# Side-chain substitutions in a nanobody designed against a phage protein

The target was a phage protein from Desulfallaceae.

Target sequence: MAVVTLDRERNFQVTGETIERINDKYGSLEIAVQELKKLNIHAFITVVWALLAEDDPDLTFEGVARLLYARPDIMKQVDEAIVQAFSETNIVEE

Starting nanobody, numbered sequentially along the chain: QVQLQESGGGLVQPGGSLRLSCAASGTNSSILYMGWYRQAPGKERELVASIYLFSGTDYAESVEGRFTISRDNVKNTLYLQMNSLKPEDTAMYYCRDYLTNSWGQGTQVTVSS

Folding the sequences together gives this model.
Amino acid sequence: MAVVTLDRERNFQVTGETIERINDKYGSLEIAVQELKKLNIHAFITVVWALLAEDDPDLTFEGVARLLYARPDIMKQVDEAIVQAFSETNIVEE
Amino acid sequence: QVQLQESGGGLVQPGGSLRLSCAASGTNSSILYMGWYRQAPGKERELVASIYLFSGTDYAESVEGRFTISRDNVKNTLYLQMNSLKPEDTAMYYCRDYLTNSWGQGTQVTVSS
């Protein structure tokens, strides 16, 4: 479980809701990754929002954006938490 | 499935330079969150450098100032520029995609007089 201190300690993890949220916004994780390669901030916020689905199901996309903008100093921690959350899944190159 | 292929290793004298490449392919390939690792004979594999989407790069203390990690999103390729090479840098070098936890097969770097 990957933790980032935003307004409180928040747990980043990949769940079924994570995949559903990304699919709802972008159609697939692969499409979302292509947008991230373009440095699309909307795609980045979507991924973070999706990773927080179990931590706080009521947190909105705009709520996540506000949390990230309030803490410009935490982008490294967020990037590391994304890596940790995806690394904790049992999905391996298939 | 992500496939990673390293290249650019070889034999070089101390003080020399090499540039390693890691080409990524496959349906889930990304180069957003990547790292270079190395393993010398009889030692554990160790982190050399990481690159992240927005927060930049990190380096092992032993290579900081000499090595530079970078990526090319168009070519889907990760690089490691290695300058001022030392015999201690001799190792098999591997790239890793953190999102898929995938590893390349490695490229050998040998630094000797």
């Amino acid at each position: 479980m990957a933790v980032v201190t935003l307004d409180r300690e928040r747990n980043f993890q990949v769940t079924g809701e994570t995949i559903e949220r990304i699919n709802d916004k972008y159609g697939s994780l692969e499409i979302a990754v292509q947008e991230l390669k373009k440095l699309n901030i909307h795609a980045f916020i979507t991924v973070v929002w999706a990773l927080l689905a179990e931590d706080d199901p009521d947190l909105t996309f705009e709520g996540v954006a506000r949390l990230l903008y309030a803490r410009p100093d935490i982008m490294k921690q967020v990037d590391e938490a994304i890596v940790q959350a995806f690394s904790e899944t049992n999905i391996v190159e298939e | 499935q992500v496939q990673l292929q390293e290249s650019g290793g070889g034999l070089v004298q101390p003080g020399g330079s090499l540039r390693l490449s890691c080409a990524a392919s496959g349906t889930n390939s990304s180069i957003l969150y990547m790292g270079w690792y190395r393993q010398a004979p009889g030692k554990e594999r160790e982190l050399v450098a990481s690159i992240y989407l927005f927060s930049g790069t990190d380096y092992a203390e032993s290579v900081e100032g000499r090595f530079t990690i970078s990526r090319d999103n168009v070519k889907n390729t990760l690089y490691l520029q290695m300058n001022s090479l030392k015999p201690e840098d001799t190792a098999m070098y591997y790239c890793r995609d953190y999102l898929t936890n995938s590893w390349g097969q490695g490229t050998q770097v040998t630094v000797s007089s």

All structures and effects on binding described here were predicted by a computer model, and none was measured in the laboratory.

(1) S29M, in the binder's CDR1, left computed binding about level with the starting design. Ser29 had only grazed target Val33 and Lys37, whereas the longer methionine lay against target Leu29 and Glu30. Binder Leu32 gained contact with target Val33, but binder Phe54 lost target Met75, so the changes may have offset one another. The starting design remained the current lead.

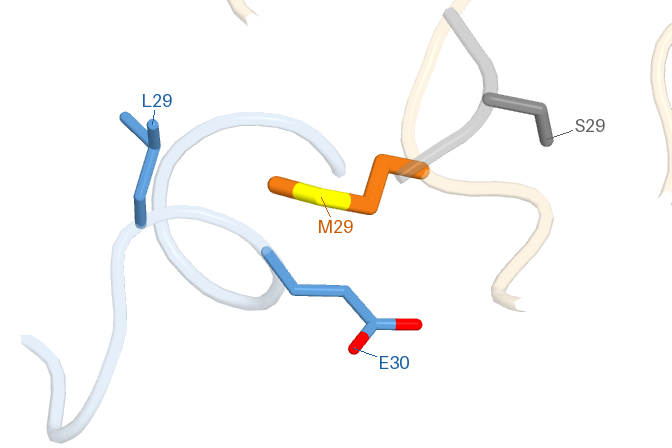
S29M beside target Leu29 and Glu30, with the old side chain in gray, the new one in orange and target residues in blue. Throughout, dashed lines are the polar contacts of just the one model drawn; the discussion ignores those that don't recur across predictions.

(2) Y98T, in CDR3, scored below the current lead and was dropped. Tyr98 had rested against Val83 on a target helix, and with threonine the model could not place the binder confidently. The short, branched side chain probably could not cover the valine as the aromatic ring had.

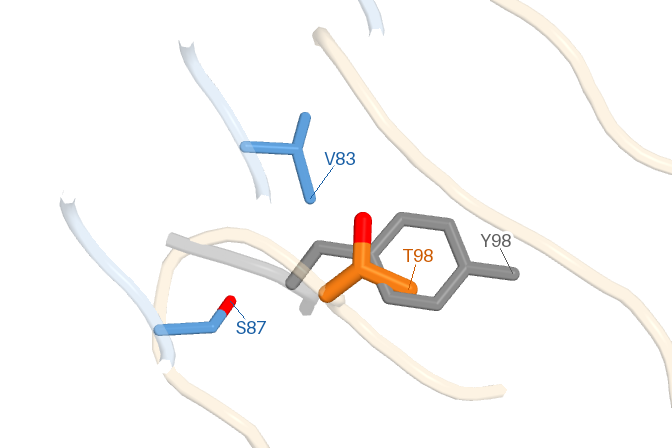
Y98T with target Val83 and Ser87.

(3) With Y33W, in CDR1, computed binding went up. Tyr33 had hydrogen-bonded to target Asp79 and lain against Asp79, Ile82 and Val83. Tryptophan kept the hydrogen bond and the Ile82 and Val83 contacts, and also reached target Leu36 and Phe44. Its larger ring system appeared to fill the hydrophobic space between helices while still offering a donor to the aspartate. Binder Asn28 also gained a hydrogen bond to the backbone of target Glu30. This mutant became the current lead.

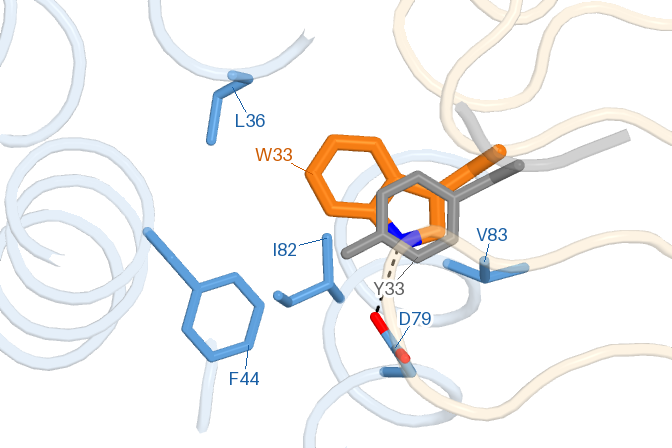
Y33W among target Leu36, Phe44, Asp79, Ile82 and Val83.

(4) L99V, in CDR3, was predicted to be harmful and was not kept. Valine still met target Phe86, as leucine had, and binder Tyr98 gained a backbone hydrogen bond to target Ser87. However, binder Trp33 lost target Phe44 and binder Leu53 lost target Leu39. The shorter side chain may have shifted how the binder sat, loosening hydrophobic contacts in the other loops.

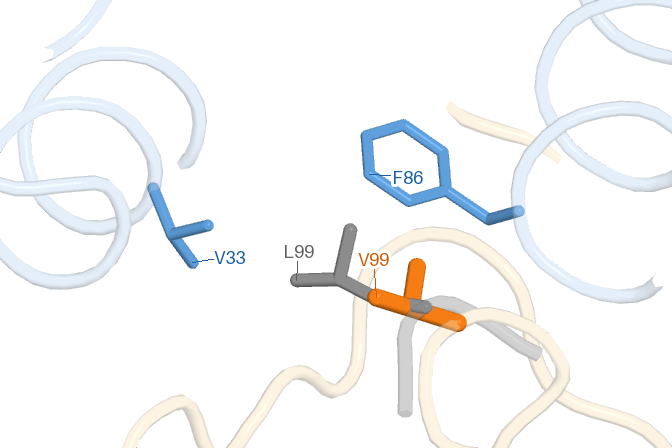
L99V with target Val33 and Phe86.

(5) The CDR3 mutant N101S ranked lower than the current lead and was set aside. Asn101 had made only glancing contact with target Phe86, Ser87 and Thr89, and serine retained the light contact with Phe86 and Thr89 alone. The smaller polar group may have fallen short of Ser87, although such faint contacts were a weak basis for an explanation.

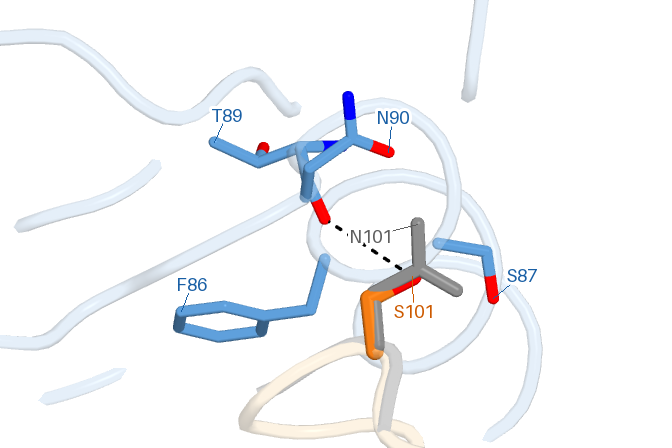
N101S near target Phe86, Ser87, Thr89 and Asn90.

(6) N101V made the binder far less likely to bind, by the model, and was discarded. The light contacts of Asn101 around target Ser87 gave way to a complex with no reliable arrangement. Valine branches close to the backbone and has no side-chain hydrogen-bonding group, either of which could be unsuitable at this partly polar helix end.

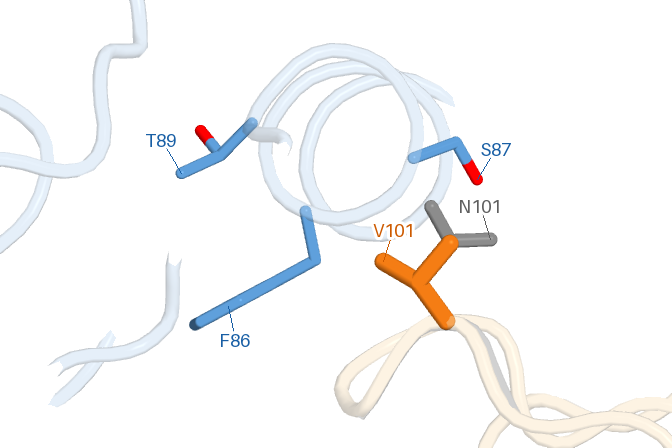
N101V laid onto the earlier design's pose, with target Phe86, Ser87 and Thr89.

(7) When R96F was introduced into CDR3, computed binding went down, and the current lead was retained. Arg96 had just brushed target Ser87, and the phenylalanine mutant could not be docked with confidence. That slight contact did not explain the result, though arginine may have offered polar interactions or loop support that a nonpolar ring could not.

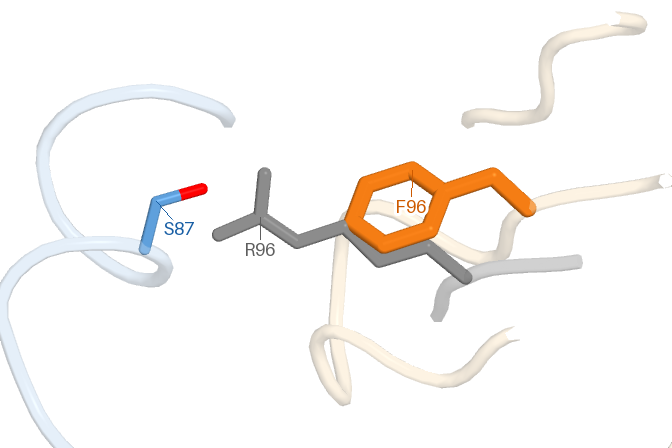
R96F with target Ser87.

(8) N101Y scored far below the current lead and was rejected. Where asparagine had skimmed target Phe86, Ser87 and Thr89, tyrosine left the binder's placement uncertain. Taken with serine and valine, this suggested that the position needed both the size and the polar amide of asparagine.

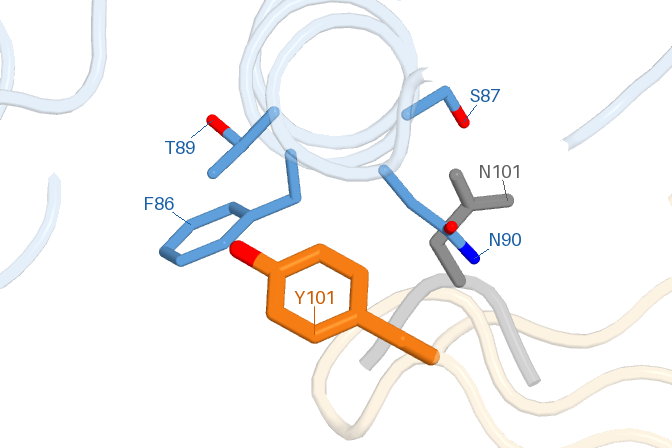
N101Y near target Phe86, Ser87, Thr89 and Asn90.

(9) The model predicted Y98N to be very harmful, so Tyr98 stayed. The ring that had covered target Val83 was replaced by a small amide, and no dependable complex emerged. Like threonine, asparagine probably offered too little nonpolar surface for this hydrophobic spot.

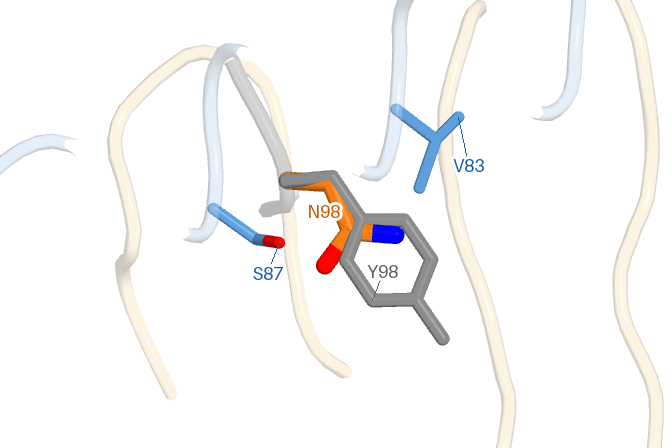
Y98N with target Val83 and Ser87.

(10) L99R ranked lower than the current lead and was not carried forward. Leu99 had sat against target Phe86, whereas the arginine mutant settled into no trustworthy position. A long, charged side chain was probably a poor substitute at this nonpolar site, where burying it would mean stripping away its water.

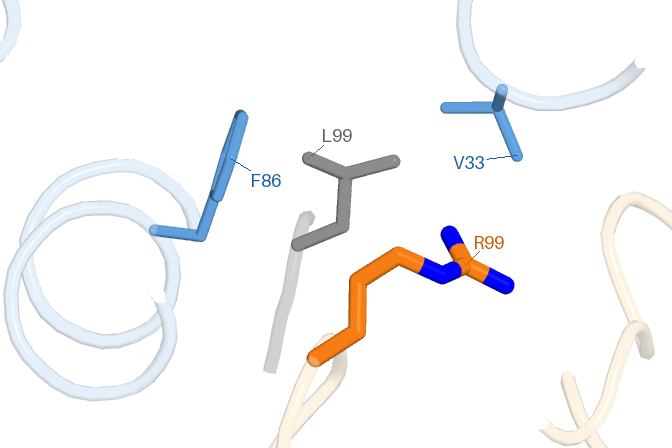
L99R with target Val33 and Phe86.

(11) N28I, in CDR1, was predicted to be helpful. Asn28 had contacted target Leu29 and hydrogen-bonded to the backbone of Glu30. Isoleucine gave up that bond but lay against Leu29, Glu30 and the target loop residue Val92. Nonpolar contact seemed to be worth more here than a hydrogen bond for which water could compete. The mutant, now Y33W+N28I, became the current lead.

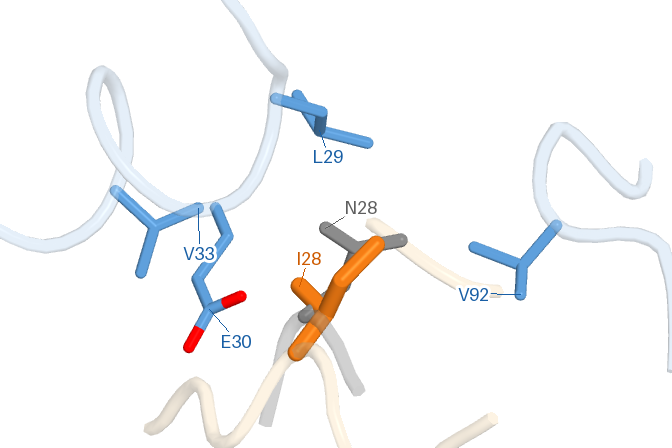
N28I among target Leu29, Glu30, Val33 and Val92.

(12) The CDR3 substitution T100L scored above the current lead. Threonine and leucine both contacted target Val92. Elsewhere, binder Ser29 lost a backbone hydrogen bond to target Lys37, and binder Leu53 lost target Phe44. These contacts did not account for the gain, but a larger, wholly nonpolar side chain may have covered the valine more effectively. Y33W+N28I+T100L became the current lead.

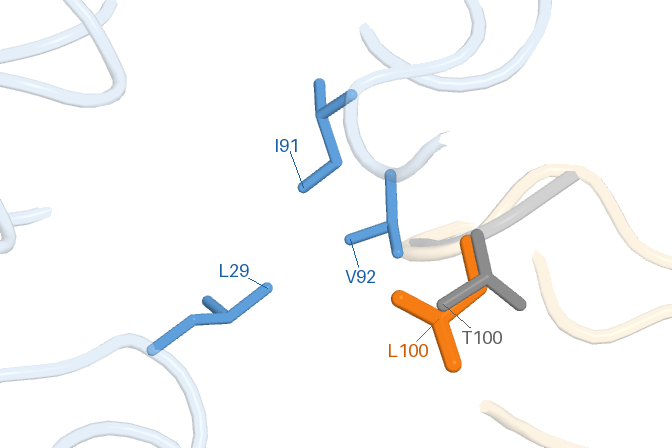
T100L with target Leu29, Ile91 and Val92.

(13) L99V, repeated in this new background, sent computed binding sharply down and was again dropped. Valine kept the contact with target Phe86 and added target Leu29 and Val33. Binder Ile28, however, lost those same residues and met target Ile31 instead, while binder Leu53 again lost target Leu39. The valine's new contacts thus appeared to come at the expense of Ile28.

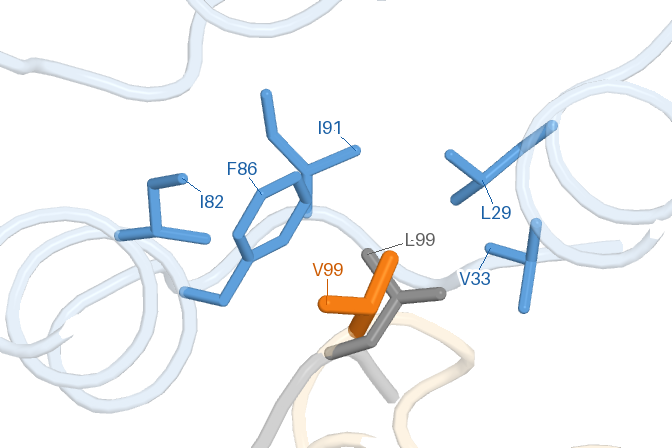
L99V among target Leu29, Val33, Ile82, Phe86 and Ile91.

(14) Y52L, in CDR2, ranked far lower than the current lead and was discarded. Leucine met target Asp79, Glu80 and Val83, as tyrosine had, and binder Leu53 gained a backbone hydrogen bond to Asp79. Yet binder Leu32 lost target Val33, Trp33 lost target Phe44 and Leu53 lost target Leu36. The flat tyrosine ring may have braced its neighbours in their hydrophobic sites, and its hydroxyl probably suited the acidic surroundings.

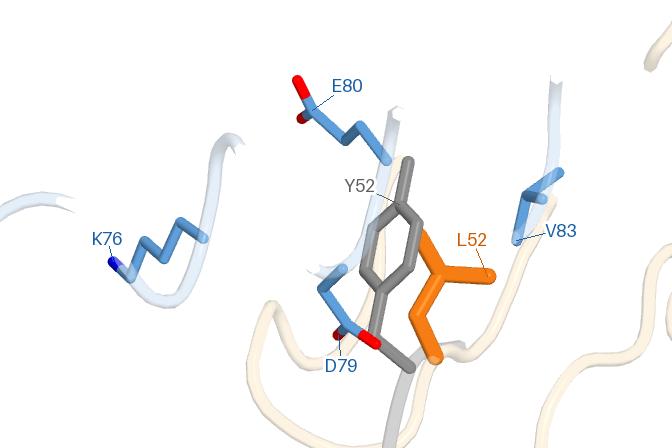
Y52L with target Lys76, Asp79, Glu80 and Val83.

(15) Tested on the current lead, S29M was predicted to be harmless, with no clear benefit, and was not adopted. Ser29 had been in faint contact with target Lys37, and Met29 formed a backbone hydrogen bond to it. Such a bond needs no particular side chain, which fitted the model's indifference between serine and methionine in both backgrounds.

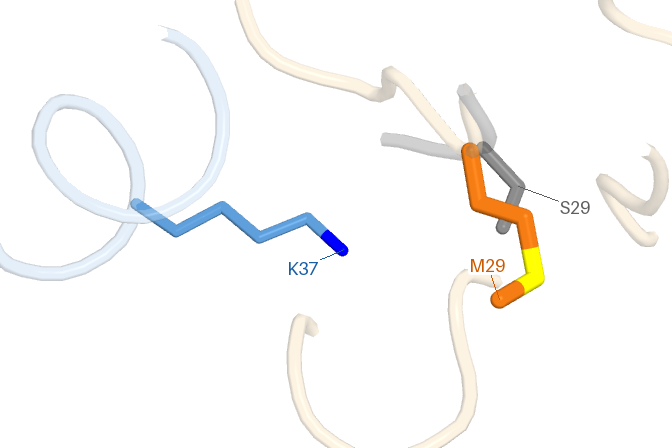
S29M with target Lys37.

(16) L99F left the binder less likely to bind, by the model, and leucine was kept. Phenylalanine retained target Phe86 and also reached target Leu29, Val33 and Ile91. These added hydrophobic contacts did not explain the decline. The rigid ring may have fitted the site less comfortably than leucine despite touching more of it.

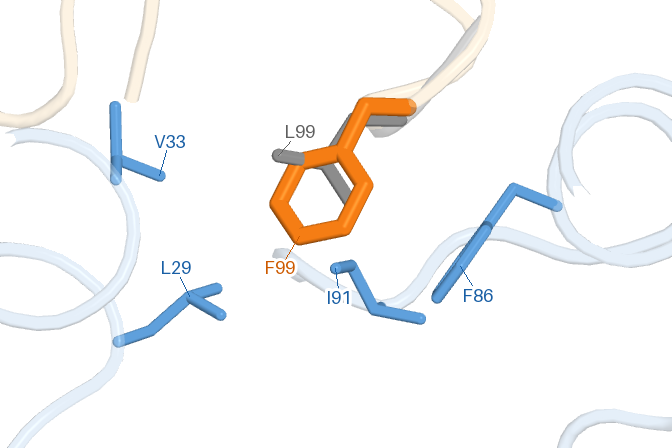
L99F among target Leu29, Val33, Phe86 and Ile91.

(17) For Y98R, computed binding went down steeply, and the current lead was unchanged. Arginine still lay against target Val83, but binder Leu32, Trp33 and Phe54 lost target Val33, Phe44 and Ile41, respectively. With the threonine and asparagine results, this suggested that reaching Val83 was insufficient and that the broad aromatic ring helped seat the whole binder.

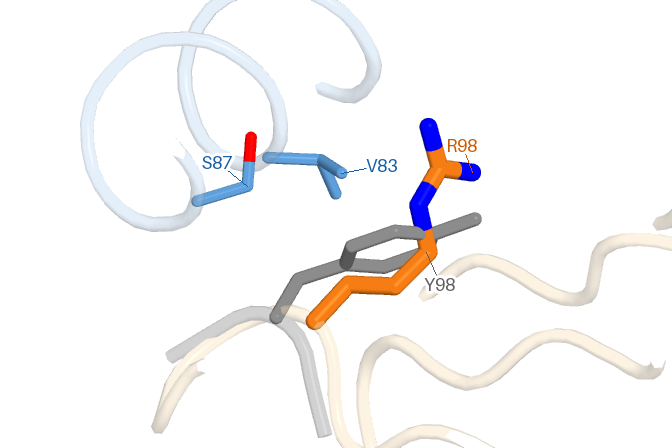
Y98R with target Val83 and Ser87.

(18) L99Y scored well below the current lead and was rejected. Tyrosine kept target Phe86 and added Val33. Binder Gln1 gained a hydrogen bond to the backbone of target Glu94, and the backbone of binder Ser29 gained one to target Lys37. Binder Asn101, however, lost its contact with target Ser87, including a hydrogen bond to that residue's backbone. The bulky ring may have displaced CDR3, and its hydroxyl probably suited the nonpolar site poorly.

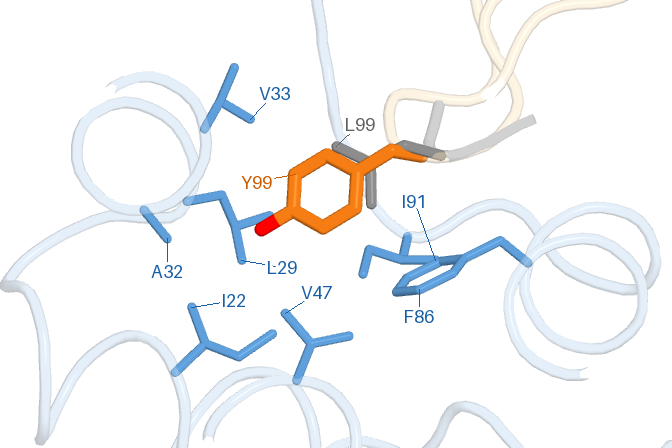
L99Y among target Leu29, Val33, Phe86, Ile91 and neighbouring residues.

The best design overall was Y33W+N28I+T100L, which ranked far higher than the starting nanobody in predicted binding and had a confidently modelled interface.

Final sequence: QVQLQESGGGLVQPGGSLRLSCAASGTISSILWMGWYRQAPGKERELVASIYLFSGTDYAESVEGRFTISRDNVKNTLYLQMNSLKPEDTAMYYCRDYLLNSWGQGTQVTVSS

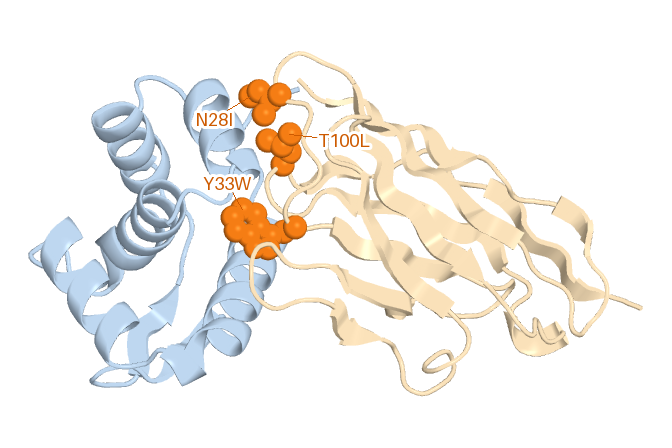
The final complex, with the target in pale blue, the binder in pale orange and the side chains that differ from the start as orange spheres.

For this target, the predictions favored hydrophobic coverage of the helical surface with well-matched side chains. At binder position 33 they preferred tryptophan, which spanned target Leu36, Phe44, Ile82 and Val83 while hydrogen-bonding to Asp79. Aliphatic residues were preferred to polar ones at position 28, where isoleucine finally rested on target Leu29, Glu30 and Val33, and at position 100, where leucine met target Val92. Tyrosine was favored at positions 52 and 98, both against target Val83, and leucine at position 99, against target Phe86.

Polar residues were favored at the helix end, where binder Arg96 and Asn101 hydrogen-bonded to the backbone of target Ser87 in the final model, and Asn101 also to target Asn90. Other contributors were never varied, so their preferences remained untested. Binder Leu32, Leu53 and Phe54 extended the hydrophobic coverage, Ser55 and the backbone of Phe54 hydrogen-bonded to target Asp79, Asp58 formed a salt bridge with target Lys76, and framework Asn76 hydrogen-bonded to target Lys37.

The predictions argued against removing either tyrosine ring, putting a smaller, aromatic or charged residue at position 99, or replacing Arg96 or Asn101 with the residues tried. Position 29 accepted serine or methionine alike. Extra contacts at a substituted residue did not by themselves improve predicted binding, and several low-ranking mutants kept their local contacts while losing others across the interface.